The target is a DUF2790 domain-containing protein from Pseudomonas.

Target sequence: MRYALIAMAFALSGATQAANLKLNGEYGCEDQGTQQSRHVLMQNIVSDNPHYVAQRAEMRESLVNLSTYMCKPLTGEFKVMKRQGVYTQVKTGAGPMWVTE

Starting nanobody, numbered sequentially along the chain: QVKLQESGGGLVQPGESLTLSCAVSVRGASINIMGWYRQAPGKQREMVASITRGGVIKYLDSVKGRFTVSRDNTKNTVKLQMNSLKPEDTAIYYCNAFILGDGIVLQYWGQGTQVTVSS

All structures and effects on binding here are predictions, presumably reasonable but never measured.

What happens when the binder's Ile33, in CDR1, is changed to Leu? The edit is expected to make little difference. Ile33 rests against the target's Thr34 and Met70, while Leu keeps only Met70. The hydrogen bond from the binder's framework Tyr37 to the target's Asn65 also goes, so neither lost contact seems essential. The starting sequence remains the best design so far.

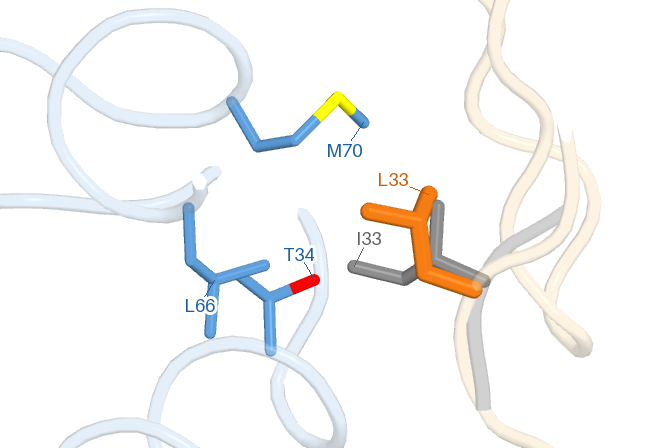
Ile33 to Leu near the target's Thr34, Leu66 and Met70, with the old side chain gray, the new one orange and target residues blue. Only one of the repeated predictions is pictured each time, with dashes for its possible hydrogen bonds; the text counts only contacts that most of the models share.

How does a mutant with Val56 to Arg in CDR2 and Gln107 to Phe in CDR3 fare? The pair is expected to hurt badly. Val56 lies against the target's Glu30 and Asp31, and Gln107 hydrogen bonds to the target's Ser62 through its backbone and to Asn65. The mutant cannot be placed reliably on the target, leaving no new contacts to interpret.

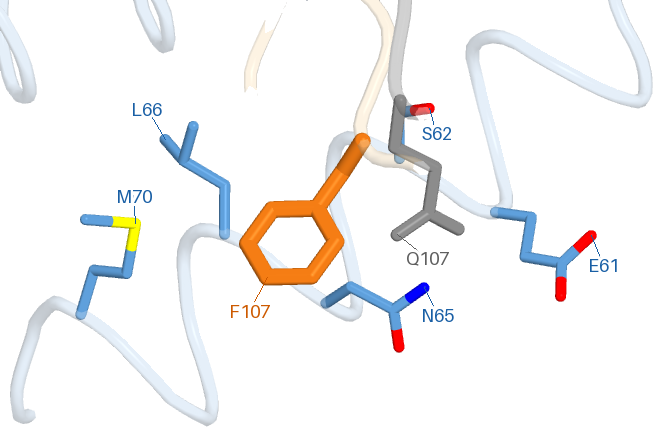
Gln107 to Phe, with the target's Ser62, Asn65 and Leu66.

What does Val56 to Arg do alone? It is expected to hurt, though less than the pair did. Arg still touches the target's Glu30 and Asp31 but forms no salt bridge with either. A positive charge looks suited to this acidic loop, yet a long, flexible side chain that finds no pairing may fit less well than compact Val.

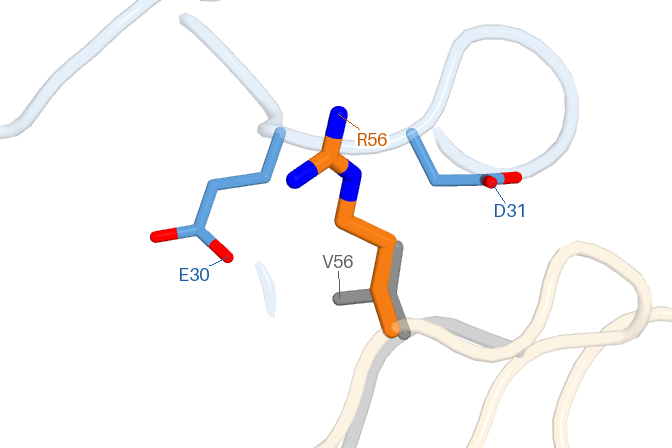
Val56 to Arg beside the target's Glu30 and Asp31.

What follows from Leu106 to Phe in CDR3? This edit is expected to hurt. Leu packs against Glu58 and Met59 on a target helix, whereas Phe keeps Met59 and trades Glu58 for Gln55. The binder's Phe98 also loses the target's Asn65, and its Ile104 loses His51, suggesting that the rigid ring nudges CDR3 out of position.

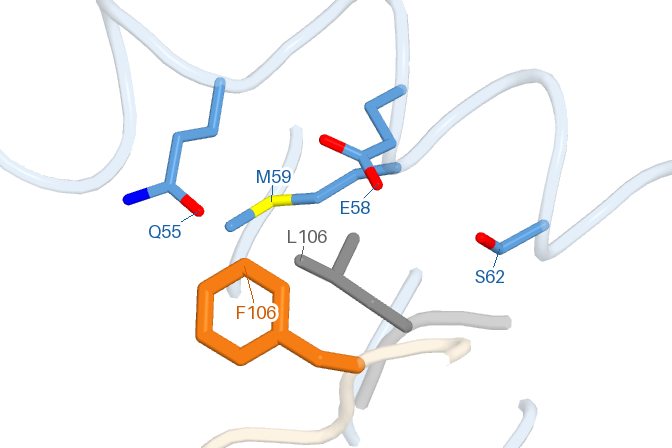
Leu106 to Phe among the target's Gln55, Glu58 and Met59.

What is the effect of combining Ser50 to Gln in CDR2 with Phe98 to Leu and Ile104 to Tyr in CDR3? Together they are expected to hurt. Gln50 keeps Ser's contact with the target's Met70 and adds a hydrogen bond to Asn65, while Tyr104 meets His51, Tyr52 and Met59 just as Ile did. Leu98 retains the target's Leu66 but gives up Ser62 and Asn65. That reduced coverage could outweigh the new bond, although no edit is isolated.

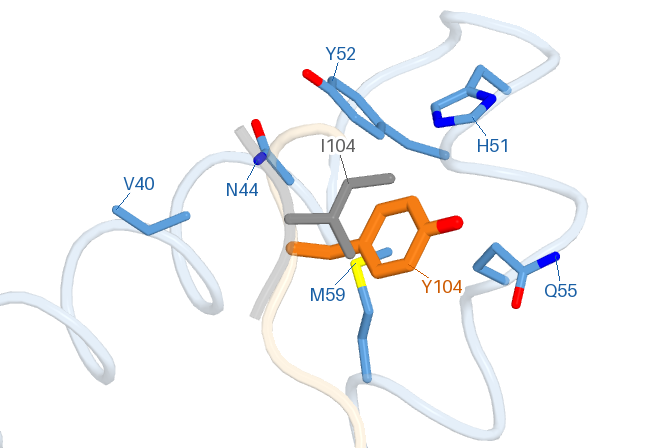
Ile104 to Tyr, with the target's His51, Tyr52 and Met59.

How does Val105 to Asn, in CDR3, affect the design? It is expected to hurt binding. Val nestles against the target's Ser37, Val40 and Leu41, while Asn hydrogen bonds to the side chain and backbone of Ser37 and leaves the hydrophobic residues behind. The polar bonds apparently do not repay the lost packing.

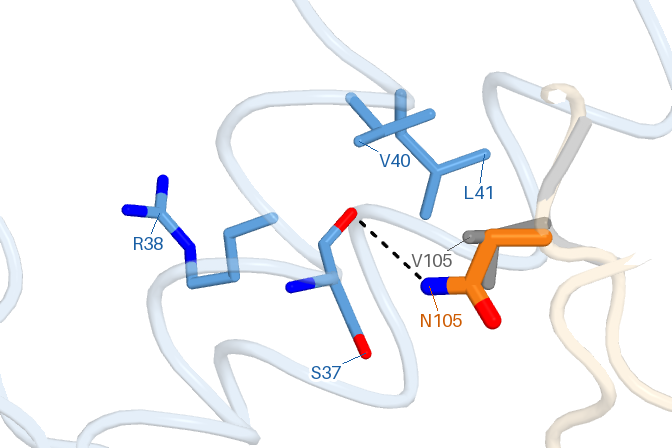
Val105 to Asn near the target's Ser37, Val40 and Leu41.

What if Ile33 to Leu is paired with Gln107 to Phe? The mutant is expected to hurt binding severely. Leu33 again touches only the target's Met70. Phe107 leans on the target's Ser62, but the hydrogen bonds to Ser62 and Asn65 vanish, and the binder's Phe98 shifts from Ser62 toward Ser37 and Leu41. Since Leu33 alone changed little, the likely cause is Phe107, whose ring cannot bond as an amide does.

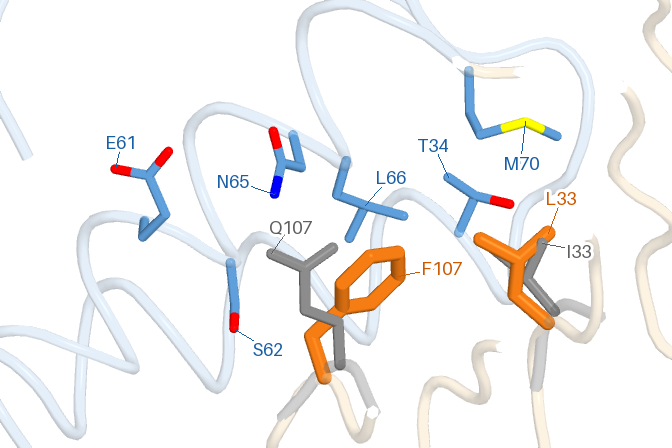
Gln107 to Phe and Ile33 to Leu, with the target's Thr34, Ser62, Asn65 and Met70.

What comes of Ile104 to Leu? The swap is expected to hurt. Both isomers touch the target's His51, Tyr52 and Met59, so the contacts do not explain the result. Moving the side chain's branch point may subtly alter the fit or the shape of the loop.

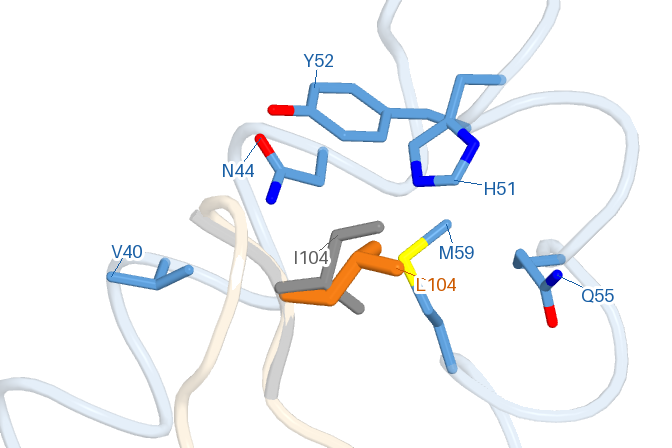
Ile104 to Leu against the target's His51, Tyr52 and Met59.

How do Val105 to Leu and Leu106 to Arg perform together? They are expected to hurt a great deal. Leu105 holds the target's Leu41 but loses Ser37 and Val40, and Arg106 merely grazes Gln55 and Glu58, abandoning Met59. The backbone bond from the binder's Gln107 to the target's Ser62 also breaks. This stretch of CDR3 seems to depend on closely fitted hydrophobic side chains, though the two edits cannot be separated.

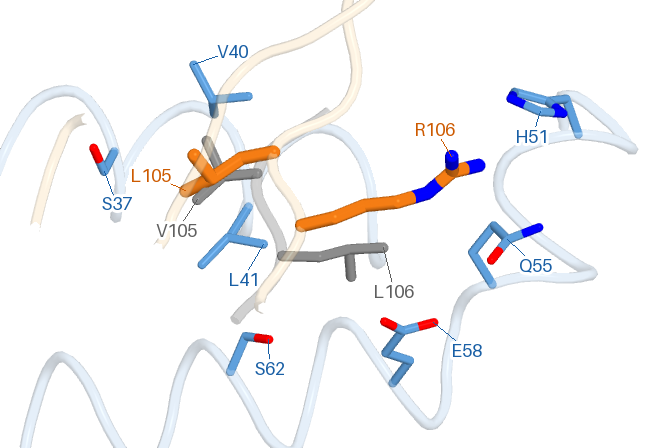
Val105 to Leu and Leu106 to Arg, with the target's Val40, Leu41, Gln55 and Glu58.

What does Asn32 to Tyr do in CDR1? It is expected to hurt. Asn hydrogen bonds to the target's Ser37, while Tyr only lies against it. The bulky ring gains no other partner and probably suits this polar spot less well.

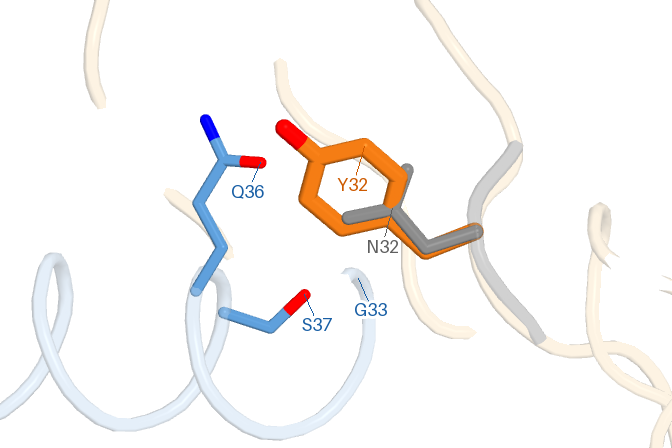
Asn32 to Tyr near the target's Gly33, Gln36 and Ser37.

What happens with Ile33 to Met? This mutant is expected to hurt binding. Met keeps the target's Met70 and reaches Leu66 in place of Thr34, while the binder's Gln107 stops packing against the target's Ser62. Leu gave up Thr34 harmlessly, so Met's extra length and flexibility are a more plausible cause.

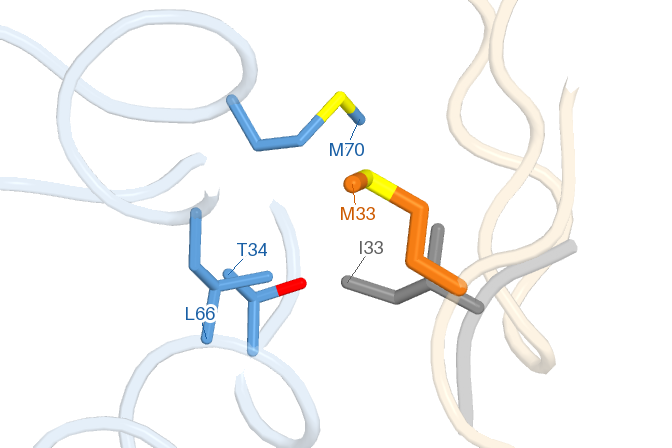
Ile33 to Met among the target's Thr34, Leu66 and Met70.

How does the design respond to Asn32 to Arg, Lys58 to Arg in CDR2, and Ile104 to Val? The combination is expected to help. Where Asn bonded only to the target's Ser37, Arg32 also hydrogen bonds to Gln36 and the backbone of Gly33. Arg58 stays on the target's Met70 but exchanges Lys's salt bridge with Glu30 for a bond to the backbone of Tyr69. Val104 keeps the target's Tyr52 and Met59 and loses His51. Arg32's wider polar reach may contribute, but no edit can be credited alone. All three carry forward in the best design so far.

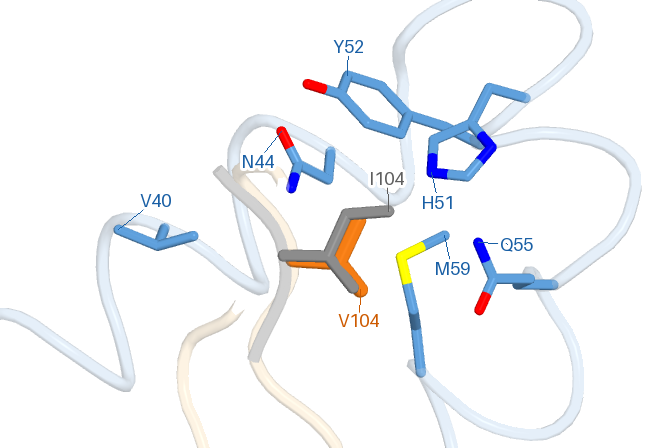
Ile104 to Val, with the target's His51, Tyr52 and Met59.

What results from Arg58 to Lys together with Val104 to Trp? These edits are expected to help. Lys58 drops the bond to the target's Tyr69 and restores the salt bridge with Glu30, and Trp104 packs on Tyr52 without Met59. Nearby, the binder's Leu100 meets the target's Val40, and the backbones of Gly103 and Val105 gain hydrogen bonds to the target's Tyr52 and Asn44, respectively. CDR3 may be better seated, even though the binder's Arg32 loses its bonds to Gly33 and Ser37. The credit cannot be divided, and both edits join the best design so far.

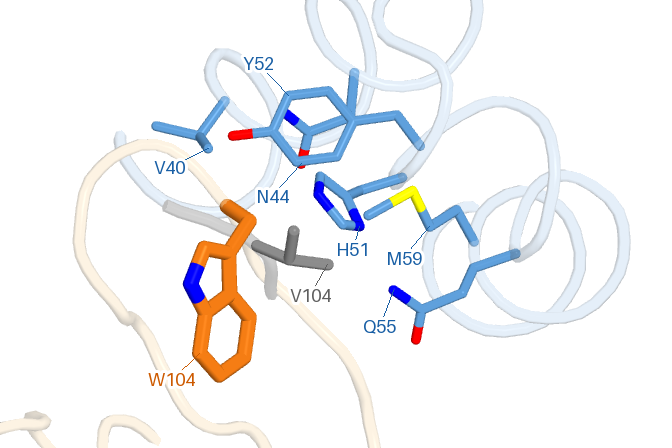
Val104 to Trp near the target's Val40, Asn44 and Tyr52.

What does Gln107 to His do to this design? It is expected to hurt sharply. His still touches the target's Ser62 and Asn65 and hydrogen bonds to Asn65, but the backbone bond to Ser62 disappears. The binder's Leu100 also leaves the target's Val40, and Val105 loses its bond to Asn44. As with Phe, a ring here seems to disturb the loop, even when it can hydrogen bond.

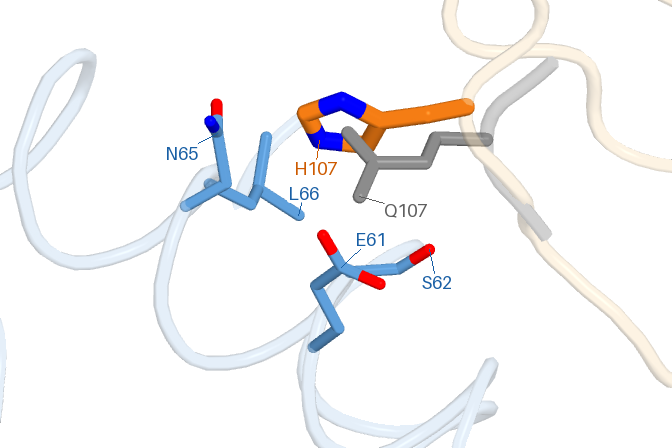
Gln107 to His beside the target's Ser62 and Asn65.

How do Phe98 to Asp, Leu100 to Phe and Gly103 to Arg, all in CDR3, work out? The trio is expected to hurt heavily. Phe100 keeps the target's Val40, and Arg103 preserves Gly's backbone bonds to Asn44 and Tyr52. Asp98, however, only brushes the target's Ser37 and Leu66, where Phe covered Ser62, Asn65 and Leu66. Replacing that broad nonpolar face with a small charged group is the likeliest cause, though it is not tested alone.

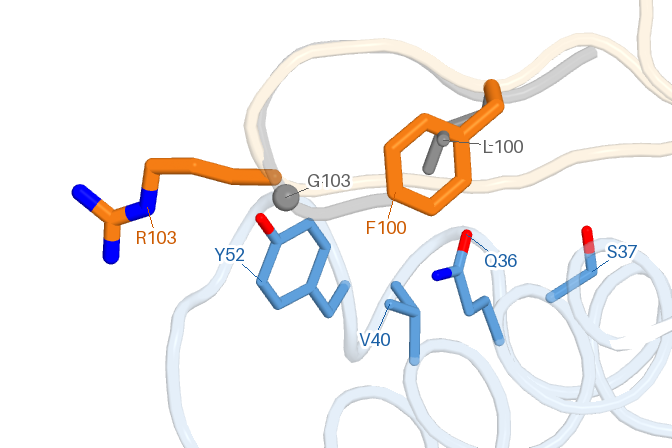
Gly103 to Arg and Leu100 to Phe, with the target's Gln36, Val40 and Tyr52.

What is the result of Thr52 to Asn in CDR2 plus Phe98 to Trp? This mutant is expected to hurt binding greatly. Thr52 packs against and hydrogen bonds to the target's Asp31, and Phe98 sits on the helix carrying Leu66. With both replaced, no dependable bound arrangement emerges. Trp may be too large or Asn may miss Asp31, but neither idea can be checked.

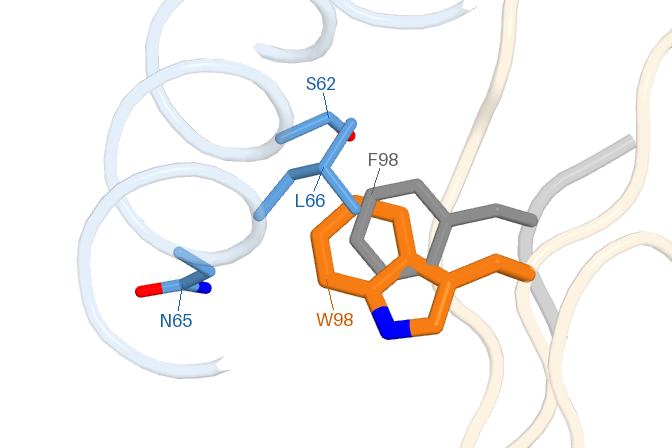
Phe98 to Trp, with the target's Ser62, Asn65 and Leu66.

What about Gly103 to Lys? It is expected to leave binding about the same. Lys makes the same backbone hydrogen bonds to the target's Asn44 and Tyr52, and its side chain adds no contact. This position appears to work through its backbone, and the best design so far keeps Gly.

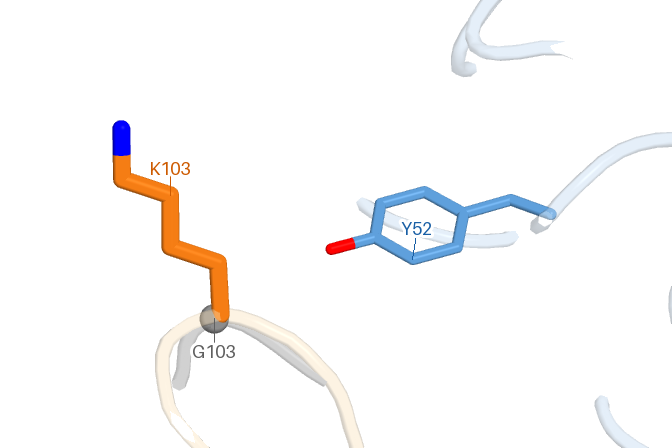
Gly103 to Lys near the target's Tyr52.

What happens with Arg32 to Asn, Leu100 to Gly and Trp104 to Ile? They are expected to hurt substantially. Asn32 regains a hydrogen bond to the target's Ser37, which Arg now only skims, and Ile104 recovers His51 and Met59. But Gly100 has no side chain to meet the target's Val40, and the backbone bonds from Gly103 to Tyr52 and from Val105 to Asn44 are lost. CDR3 probably loosens, with no single edit clearly responsible.

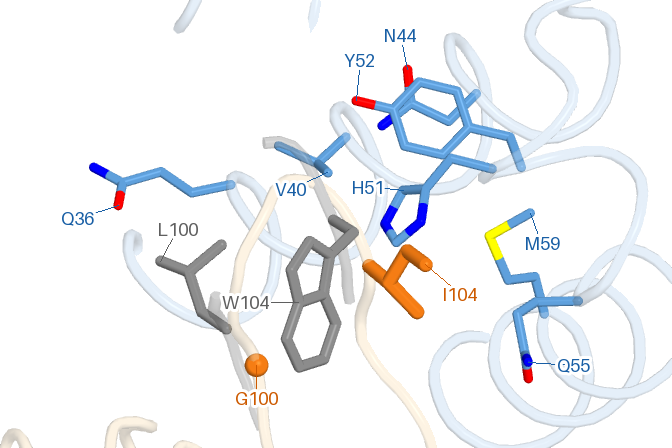
Trp104 to Ile and Leu100 to Gly, with the target's Val40, His51, Tyr52 and Met59.

How does Gly54 to Asp, in CDR2, fare? The edit is expected to help. Gly hardly reaches the target's Asp31, and Asp puts a negative charge close to it, which would normally repel. The contacts do not explain the gain, though Asp might steady the CDR2 loop. The edit is kept.

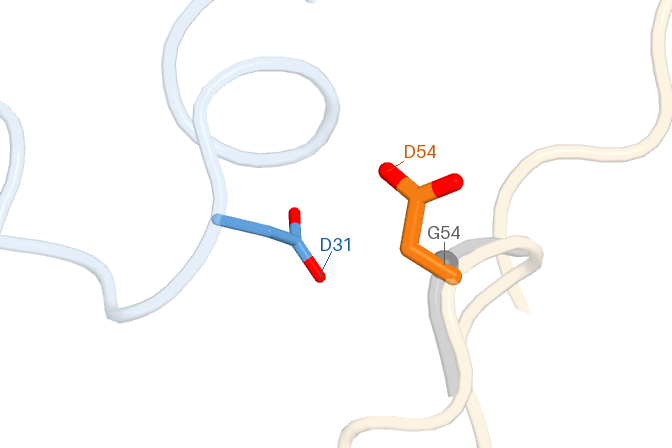
Gly54 to Asp beside the target's Asp31.

This mutant is the best overall, with a confidently modelled interface and far better predicted binding than the start. It differs by Asn32 to Arg, Gly54 to Asp and Ile104 to Trp.

Final sequence: QVKLQESGGGLVQPGESLTLSCAVSVRGASIRIMGWYRQAPGKQREMVASITRDGVIKYLDSVKGRFTVSRDNTKNTVKLQMNSLKPEDTAIYYCNAFILGDGWVLQYWGQGTQVTVSS

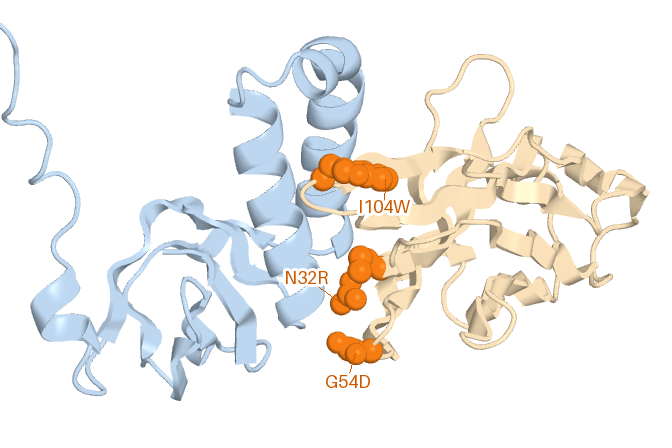
The final complex, with the target pale blue, the binder pale orange and the side chains that differ from the start as orange spheres.

Against this target, the predictions favor a closely fitted, largely hydrophobic CDR3 lying on the helices. Phe98 covers the target's Ser62, Asn65 and Leu66, Leu100 and Val105 meet Val40, Trp104 rests on Tyr52, and Leu106 packs on Glu58 and Met59. Gln107 supplies hydrogen bonds to the target's Ser62 and Asn65, while the backbone at binder positions 103 and 105 bonds to Asn44, with 103 also reaching Tyr52 and tolerating Lys.

At the target's acidic loop, the predictions favor Thr52 bonding to Asp31, compact Val56 and Lys58 pairing with Glu30, along with the unexplained Asp54. The binder's Tyr37, Met47 and Ser50 cover the target's Tyr69 and Met70. Position 33 takes Ile or Leu, and Arg32 remains without a firm contact of its own.

The predictions disfavor rings at binder positions 32, 106 and 107, Met at 33, Arg at 56, Leu at 104 and polar Asn at 105. Every mutant that replaces Phe98 also does worse, though always alongside other edits. An added hydrogen bond or a nearby opposite charge is not expected to help if it comes at the cost of a snug fit.